Designing an antibody Fv against a thioredoxin-like protein from Hyloidea

This site on a thioredoxin-like protein from Hyloidea poses a problem of mixed chemistry. Basic, acidic and hydrophobic side chains lie across loops, helices and strands, and a binder has to cover the greasy parts without burying charges or polar groups unpaired.

Target sequence: MAIEHIQDKASMERCIQEAGGKLVVISFISPTCRYCRMLMTYLENLNQEMRGVIFRKVDINASPDLMDEYNIHSVPYTYLVKNGQLQNQVKGADEESLINRIMELKD

Starting Fv: VH: EVKLEESGGGLVQPGGSMKLSCAASGFDFDGAGMDWVRQSPEKGLEWVAEIPDKNYGYATNYAESVKGRFTISRDDSRSVVYLQMNNLKPEDTGIYYCTGWDSFYWGQGTTLTVSS VL: DIVLTQSPASLAVSLGQRATISCRASESVIDRDIDVLNWFQQKAGQPPKFLIYAASKLASGVPARFSGSGSGTDFSLIIHPVEEDDTAVYFCQQSLKVPYTFGGGTKLEIK

Predicted structure:
Amino acid sequence: MAIEHIQDKASMERCIQEAGGKLVVISFISPTCRYCRMLMTYLENLNQEMRGVIFRKVDINASPDLMDEYNIHSVPYTYLVKNGQLQNQVKGADEESLINRIMELKD
Amino acid sequence: EVKLEESGGGLVQPGGSMKLSCAASGFDFDGAGMDWVRQSPEKGLEWVAEIPDKNYGYATNYAESVKGRFTISRDDSRSVVYLQMNNLKPEDTGIYYCTGWDSFYWGQGTTLTVSS
Amino acid sequence: DIVLTQSPASLAVSLGQRATISCRASESVIDRDIDVLNWFQQKAGQPPKFLIYAASKLASGVPARFSGSGSGTDFSLIIHPVEEDDTAVYFCQQSLKVPYTFGGGTKLEIK
Repeated sequence: MAIEHIQDKASMERCIQEAGGKLVVISFISPTCRYCRMLMTYLENLNQEMRGVIFRKVDINASPDLMDEYNIHSVPYTYLVKNGQLQNQVKGADEESLINRIMELKD
Repeated sequence: EVKLEESGGGLVQPGGSMKLSCAASGFDFDGAGMDWVRQSPEKGLEWVAEIPDKNYGYATNYAESVKGRFTISRDDSRSVVYLQMNNLKPEDTGIYYCTGWDSFYWGQGTTLTVSS
Repeated sequence: DIVLTQSPASLAVSLGQRATISCRASESVIDRDIDVLNWFQQKAGQPPKFLIYAASKLASGVPARFSGSGSGTDFSLIIHPVEEDDTAVYFCQQSLKVPYTFGGGTKLEIK
């Protein structure tokens, strides 16, 4: 199943609320950006392998209110959320940092 | 509010040089890739050069028509991107736009005229 | 280089009618499942404005009467219903690979 797109604040809140203790990995992207496309390819593979982790994406061009709320000033940018709390964040297409943080947080 | 303000255009003879500047404000310049795009009646819109932010290295890219003659650079402390243009040709004439964040932001442009 | 060919070069459309602008790429602009093709609107005396990205997705603040379709090599920008404010030149762009390229533009006039 492909990584689902979060379109607005209500959908973001619902995703985080309904995660049931699972780690939520939220990547802010522009879908035509080269580095975003590279990162999303990597995350789609992780999504298929790690069924206990919830992966989501936000297209900042379609959701400027989410960009503002999460104070996004560059893409790609990834937030790691567990039990409604921000646990970590990764700037850029830094796959090594991202997998390390996911493995620390997923249980 | 995001602003991109180009400057440095003007009239120059073939073979001459010119340096364009683009001052940026209102966004995380350090985290944004920057480009130059030019526009002329004869060729329309033409991408010229890109410079990614420092997090993705310094792998600049150029249109073939300007390789070896143009150099894109940036000064993150001043939030400015530059285009050094050497050995200018009449076909380089046009409006030069500074763009940022995957062309989501555009300046108003500065005009370069290369003419005898 | 990926060549983008737009047609028609100019188009005159009555207020309230449909405008259709075509963009054909010399080779596919797909990266995985994303068509890396954008549309820009340029009004007289202004820089281009981001209108549509990924072939069919509207940028924030763009009215729903704009839509994009197509995949691979053949793309369309559709404006329906056309309004007076839509007088502009429209450009497609591929940003899949360097050199990024633009179509030649289509001038839309309201008659």

Every structure here is a prediction, and every verdict on binding is computed from those models, not measured. Numbering runs sequentially along each chain, without an antibody numbering scheme. Binder residues are marked heavy or light, and each step is compared with the running best, initially the starting Fv.

Step 1. Light aspartate 31 goes to glycine and light tyrosine 53 to arginine. The aspartate forms a salt bridge with target Arg37, while the tyrosine lies against target Pro31 and Asn61 and hydrogen-bonds to target Asp59. The result is a large predicted loss, with no reliable docking. Either substitution could be responsible, and both are dropped.

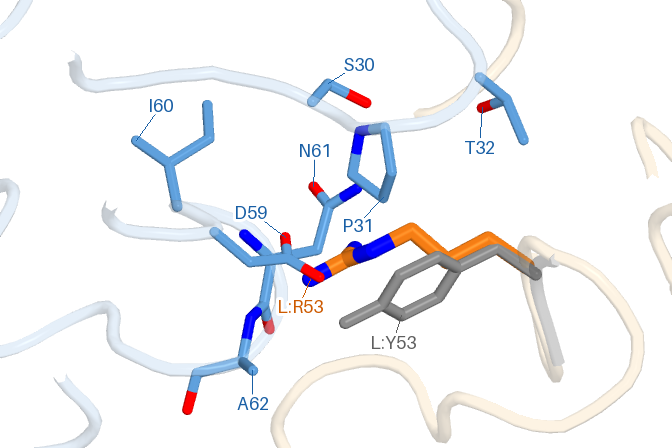
Light tyrosine 53 to arginine, overlaid on the earlier pose near target Pro31, Asp59 and Asn61, with the old side chain gray, the new one orange and target residues blue. The close-ups each come from a single predicted structure, whose polar contacts are dashed; the text follows the consensus of the predictions, so the two can differ.

Step 2. Heavy glycine 31, which grazes target Ser74, becomes phenylalanine. This brings a predicted gain and joins the running best. The ring rests against target Lys91, probably using the lysine's hydrocarbon stem as a packing surface that glycine cannot reach.

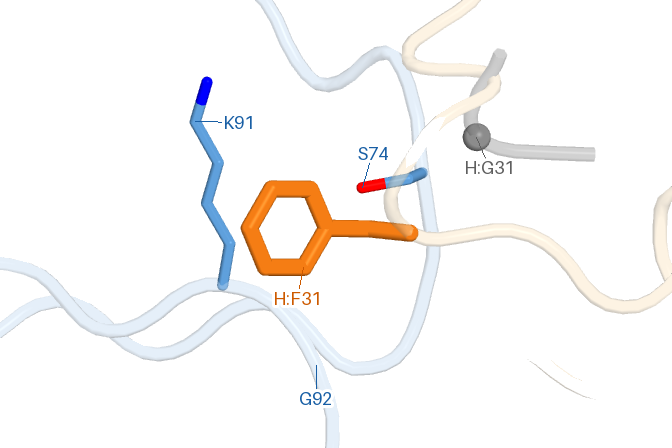
Heavy glycine 31 to phenylalanine, with target Ser74 and Lys91.

Step 3. The substitutions are heavy phenylalanine 27 to leucine, light tyrosine 53 to histidine and light leucine 96 to methionine. The phenylalanine brushes target His73, the tyrosine bonds to target Asp59, and the leucine's backbone hydrogen-bonds to target Arg37. A predicted loss follows, and none is kept. Light His53 still contacts target Pro31 and Asn61, but both hydrogen bonds disappear, which may outweigh contacts gained elsewhere.

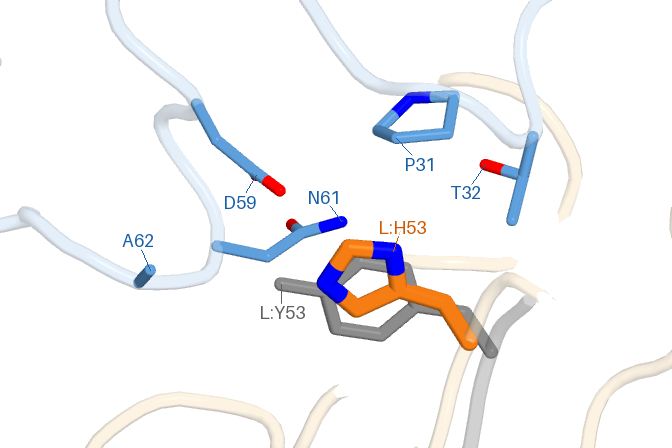
Light tyrosine 53 to histidine, with target Pro31, Thr32, Asp59 and Asn61.

Step 4. Heavy aspartate 28 becomes lysine, heavy phenylalanine 31 asparagine, and light tyrosine 100 arginine. The aspartate pairs with target Lys91 and shares a backbone hydrogen bond with target His73. The phenylalanine covers that same lysine, and the tyrosine skims target Arg34. The predicted loss is large, and the set is discarded. No dependable pose emerges, plausibly because two new positive charges are placed near basic target residues.

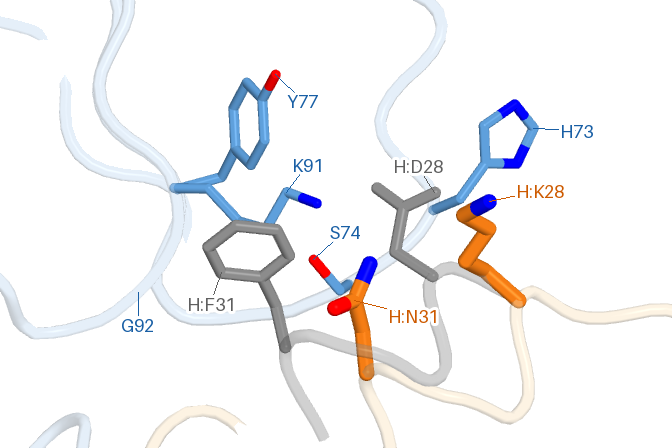
Heavy aspartate 28 to lysine and phenylalanine 31 to asparagine, with target His73, Ser74 and Lys91.

Step 5. Heavy aspartate 28 and heavy glutamate 50, salt-bridged to target Lys91 and Arg34 respectively, both become threonine. The running best survives, as this is a large predicted loss. The model cannot place the Fv with confidence. Neutralizing these acids seems costly even without reversing their charge, though their shares cannot be separated.

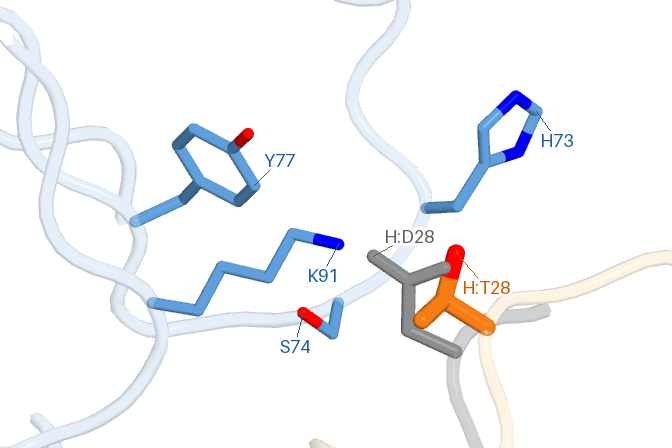
Heavy aspartate 28 to threonine, overlaid on the earlier pose near target His73, Ser74 and Lys91.

Step 6. Heavy proline 52, resting on target Tyr35, goes to alanine, and light aspartate 35, at the fringe of target Thr32, goes to asparagine. Predicted binding is essentially unchanged, and neither is adopted. The alanine only grazes the tyrosine, and the asparagine stays peripheral. Apparently neither this packing nor this charge is essential.

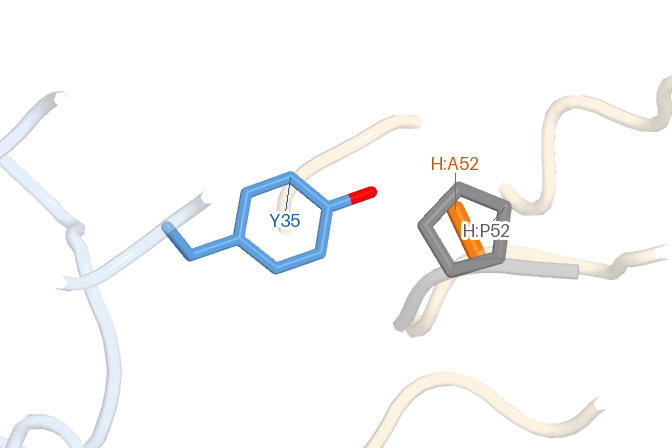
Heavy proline 52 to alanine, with target Tyr35.

Step 7. Light aspartate 31, the salt-bridge partner of target Arg37, becomes proline. On its own, this causes a large predicted loss and is rejected. No trustworthy complex is found. The missing charge would also fit step 1, although proline may additionally distort CDR-L1.

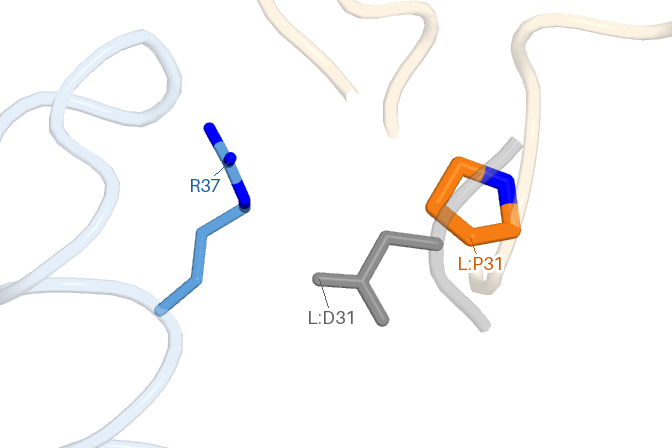
Light aspartate 31 to proline, with target Arg37.

Step 8. Heavy tyrosine 56 goes to glutamine and heavy serine 103 to leucine. The tyrosine touches target Tyr35, Met38 and Ala93, whereas the serine has no consistent contact. The pair yields a predicted gain and is carried forward. The glutamine keeps only target Tyr35, and the leucine makes no lasting contact, so the contacts do not explain the improvement.

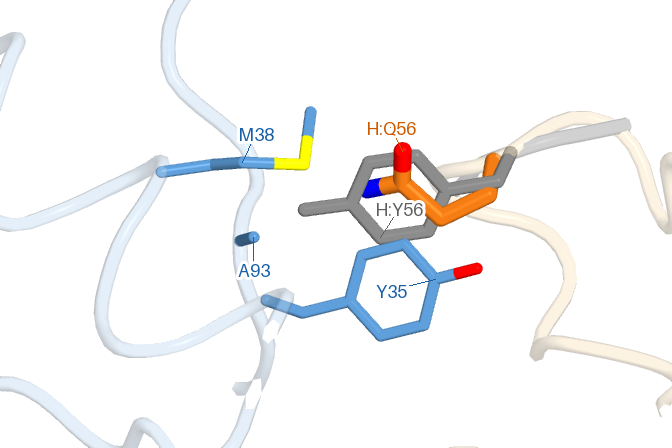
Heavy tyrosine 56 to glutamine, with target Tyr35, Met38 and Ala93.

Step 9. Heavy glutamate 50, paired with target Arg34, becomes serine, and light leucine 96, whose backbone bonds to target Arg37, becomes asparagine. Together they give a large predicted loss and are set aside. Neither new residue holds on to the target. Giving up polar links to both arginines is the likely cause, and new packing on target Tyr35 and Thr32 does not compensate.

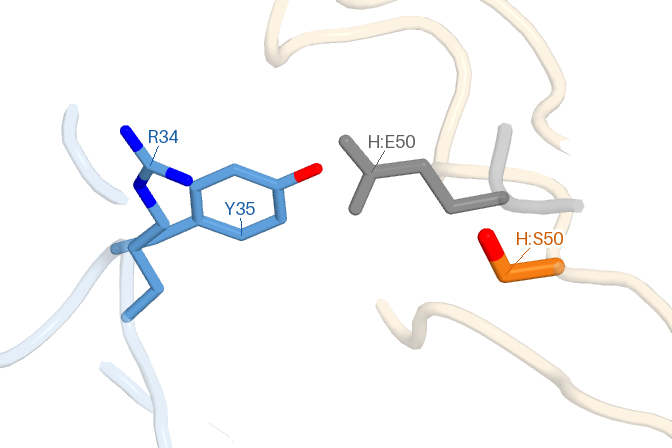
Heavy glutamate 50 to serine, with target Arg34 and Tyr35.

Step 10. Light leucine 96 goes to proline and light tyrosine 100 to leucine. The former has the backbone bond to target Arg37, and the latter a glancing contact with target Arg34. The outcome is a predicted loss, leaving the running best in place. The bond vanishes and light Leu100 is out of steady reach. As with methionine and asparagine at light 96, the side-chain swap may shift the backbone that meets the arginine.

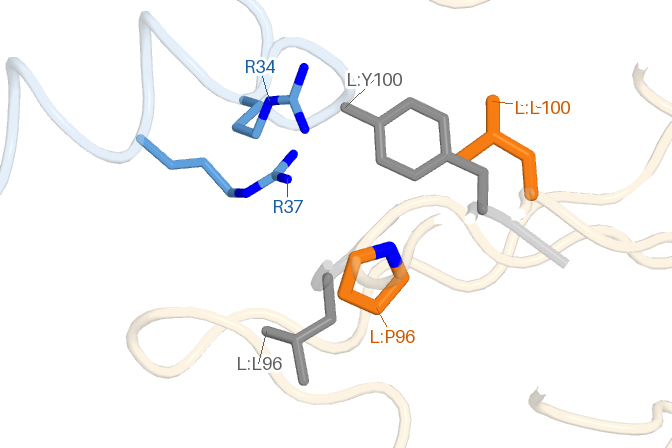
Light leucine 96 to proline and tyrosine 100 to leucine, with target Arg34 and Arg37.

Step 11. Heavy tryptophan 101 in CDR-H3 spans target Ile60, Met67, His73, Ser74 and Val75, and here becomes leucine. The prediction shows no real change, so tryptophan stays. Leucine retains only target Ser74. The contacts leave this tolerance unexplained, but it warns that a broad footprint need not mean a large contribution.

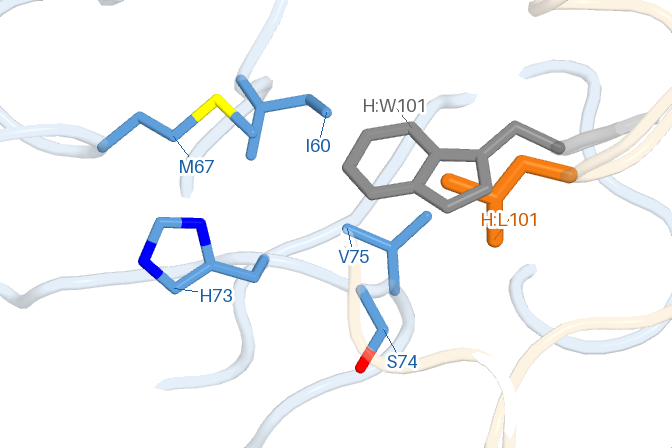
Heavy tryptophan 101 to leucine, with target Ile60, Met67, His73, Ser74 and Val75.

Step 12. Light valine 36, sitting against target Thr32 and Arg37, becomes leucine. A large predicted loss rules it out. Leucine still reaches the arginine but leaves the threonine. Meanwhile, light Asp31 loses its packing against that arginine and light Leu96 loses its backbone bond to it. The longer side chain probably disturbs a closely fitted cluster.

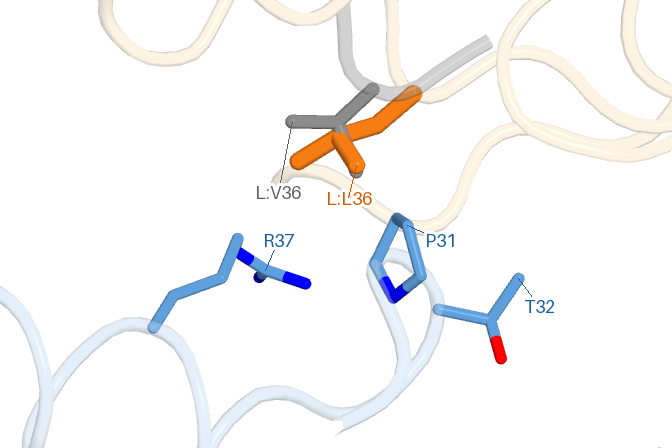
Light valine 36 to leucine, with target Pro31, Thr32 and Arg37.

Step 13. Light tyrosine 53, bonded to target Asp59, goes to alanine, and light serine 95, whose backbone bonds to target Arg37, goes to arginine. This registers as a large predicted loss, and both are abandoned. The alanine touches only target Thr32, the new arginine sits near the like charge of target Arg34, and light Leu96 loses its backbone bond. Lost bonds and repulsion could both contribute.

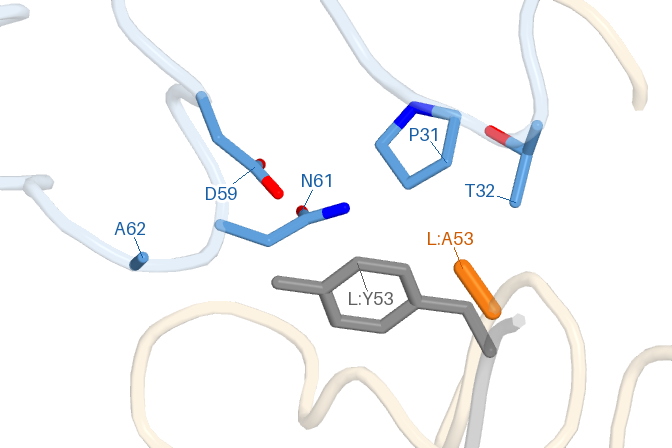
Light tyrosine 53 to alanine, with target Pro31, Thr32, Asp59 and Asn61.

Step 14. Heavy asparagine 55, in contact with target Ala93, becomes leucine, and heavy phenylalanine 104, against target Asn61, becomes isoleucine. A predicted gain makes this the running best. The leucine settles against target Gly92 and Asp94, while the isoleucine only skims target Ser30 and Asn61. Better coverage of that glycine-containing loop may help, but neither substitution is tested alone.

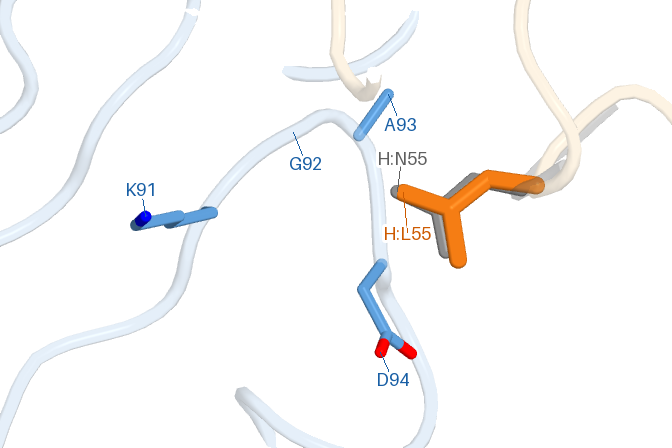
Heavy asparagine 55 to leucine, with target Gly92, Ala93 and Asp94.

Step 15. Heavy phenylalanine 27, just reaching target His73, goes to lysine, and heavy glutamine 56, on target Tyr35, goes to leucine. The pair incurs a large predicted loss and is not kept. Both new residues contact those same partners, but heavy Asp28 loses its backbone bond to the histidine, and heavy Trp101 leaves target Ile60 and Met67. Removing the phenylalanine may unsettle CDR-H1.

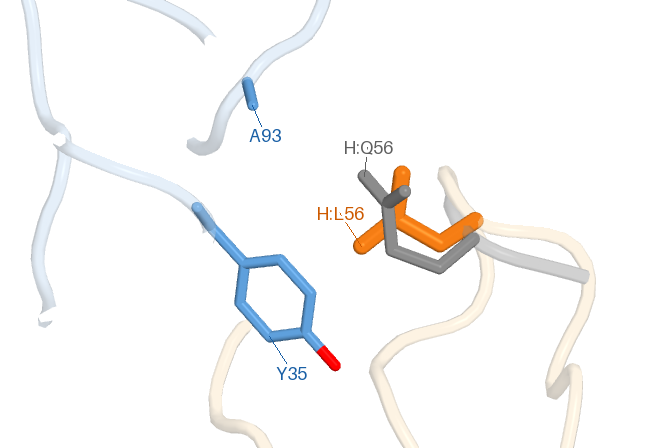
Heavy glutamine 56 to leucine, with target Tyr35 and Ala93.

Step 16. Heavy glutamine 56, on target Tyr35, becomes arginine, and heavy aspartate 102, against target Cys33, becomes glutamate. The running best holds, since this is a predicted loss. The arginine adds a hydrogen bond to the backbone of target Ala93, and the glutamate extends to target Thr32, which light Val36 no longer touches. Crowding there is possible, but the contacts give no clear explanation.

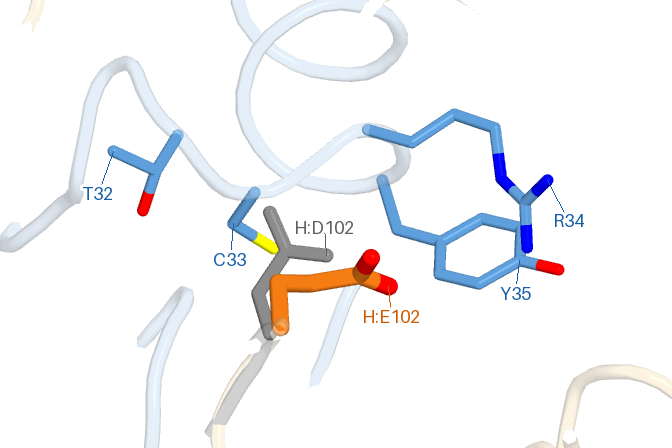
Heavy aspartate 102 to glutamate, with target Thr32, Cys33 and Arg34.

Step 17. Heavy alanine 32 goes to threonine, light arginine 32 to glycine and light alanine 59 to lysine. Neither alanine has a stable contact, while the arginine hydrogen-bonds to target Thr41. The set delivers a predicted gain and is kept. The glycine gives up that contact, the threonine brushes target His73 and Ser74, and the lysine lies against target Asn61. New hydrogen bonds join heavy Asp28 to target Ser74, and the backbones of light Ser60 and target Asn61. These may explain the gain, though no single substitution can be credited.

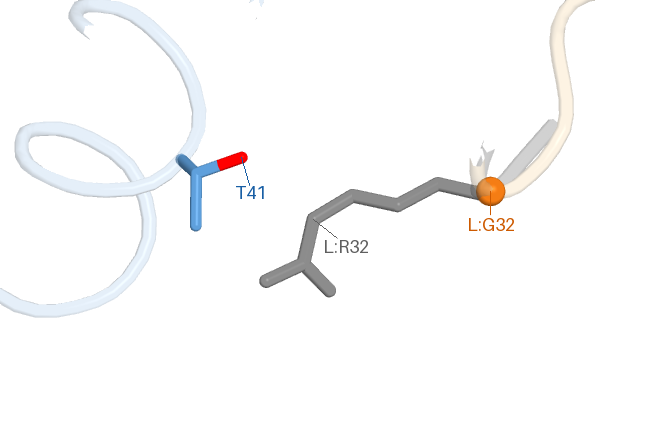
Light arginine 32 to glycine, with target Thr41.

The best design overall combines steps 2, 8, 14 and 17. It has a confidently modelled interface and shows a large predicted gain over the start.

Final Fv: VH: EVKLEESGGGLVQPGGSMKLSCAASGFDFDFTGMDWVRQSPEKGLEWVAEIPDKLQGYATNYAESVKGRFTISRDDSRSVVYLQMNNLKPEDTGIYYCTGWDLIYWGQGTTLTVSS VL: DIVLTQSPASLAVSLGQRATISCRASESVIDGDIDVLNWFQQKAGQPPKFLIYAASKLKSGVPARFSGSGSGTDFSLIIHPVEEDDTAVYFCQQSLKVPYTFGGGTKLEIK

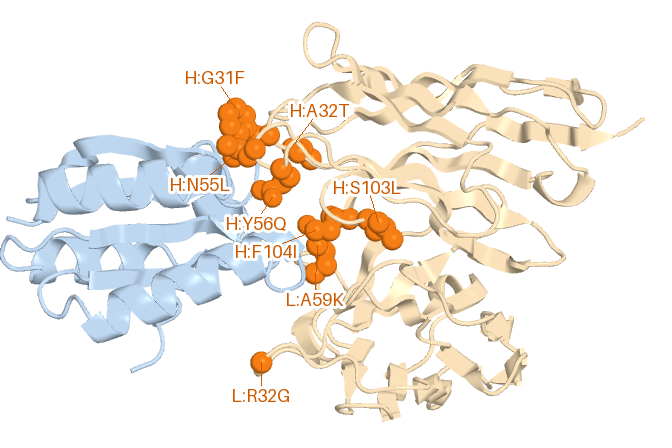
The whole final complex, with the target pale blue, the binder pale orange and side chains that differ from the start as orange spheres.

The predictions favor an acid facing each of the target's basic residues at this site: light Asp31 for Arg37, heavy Glu50 for Arg34 and heavy Asp28 for Lys91. Only the first is tested alone. Around target Arg37, they also favor the compact light Val36 and the backbone bond from light Leu96. Light Tyr53 appears well suited to target Pro31 and Asp59, offering both a ring and a hydroxyl, although it is only ever replaced alongside other residues.

Among additions, the clearest support is for an aromatic ring at heavy 31 against target Lys91. Leucine at heavy 55, glutamine at heavy 56 and lysine at light 59 are favored only as parts of combinations. Heavy 52 and heavy 101 seem to tolerate smaller side chains. The models argue against removing the paired acids, placing positive charge beside target Arg34 or Lys91, and adding bulk at light 36.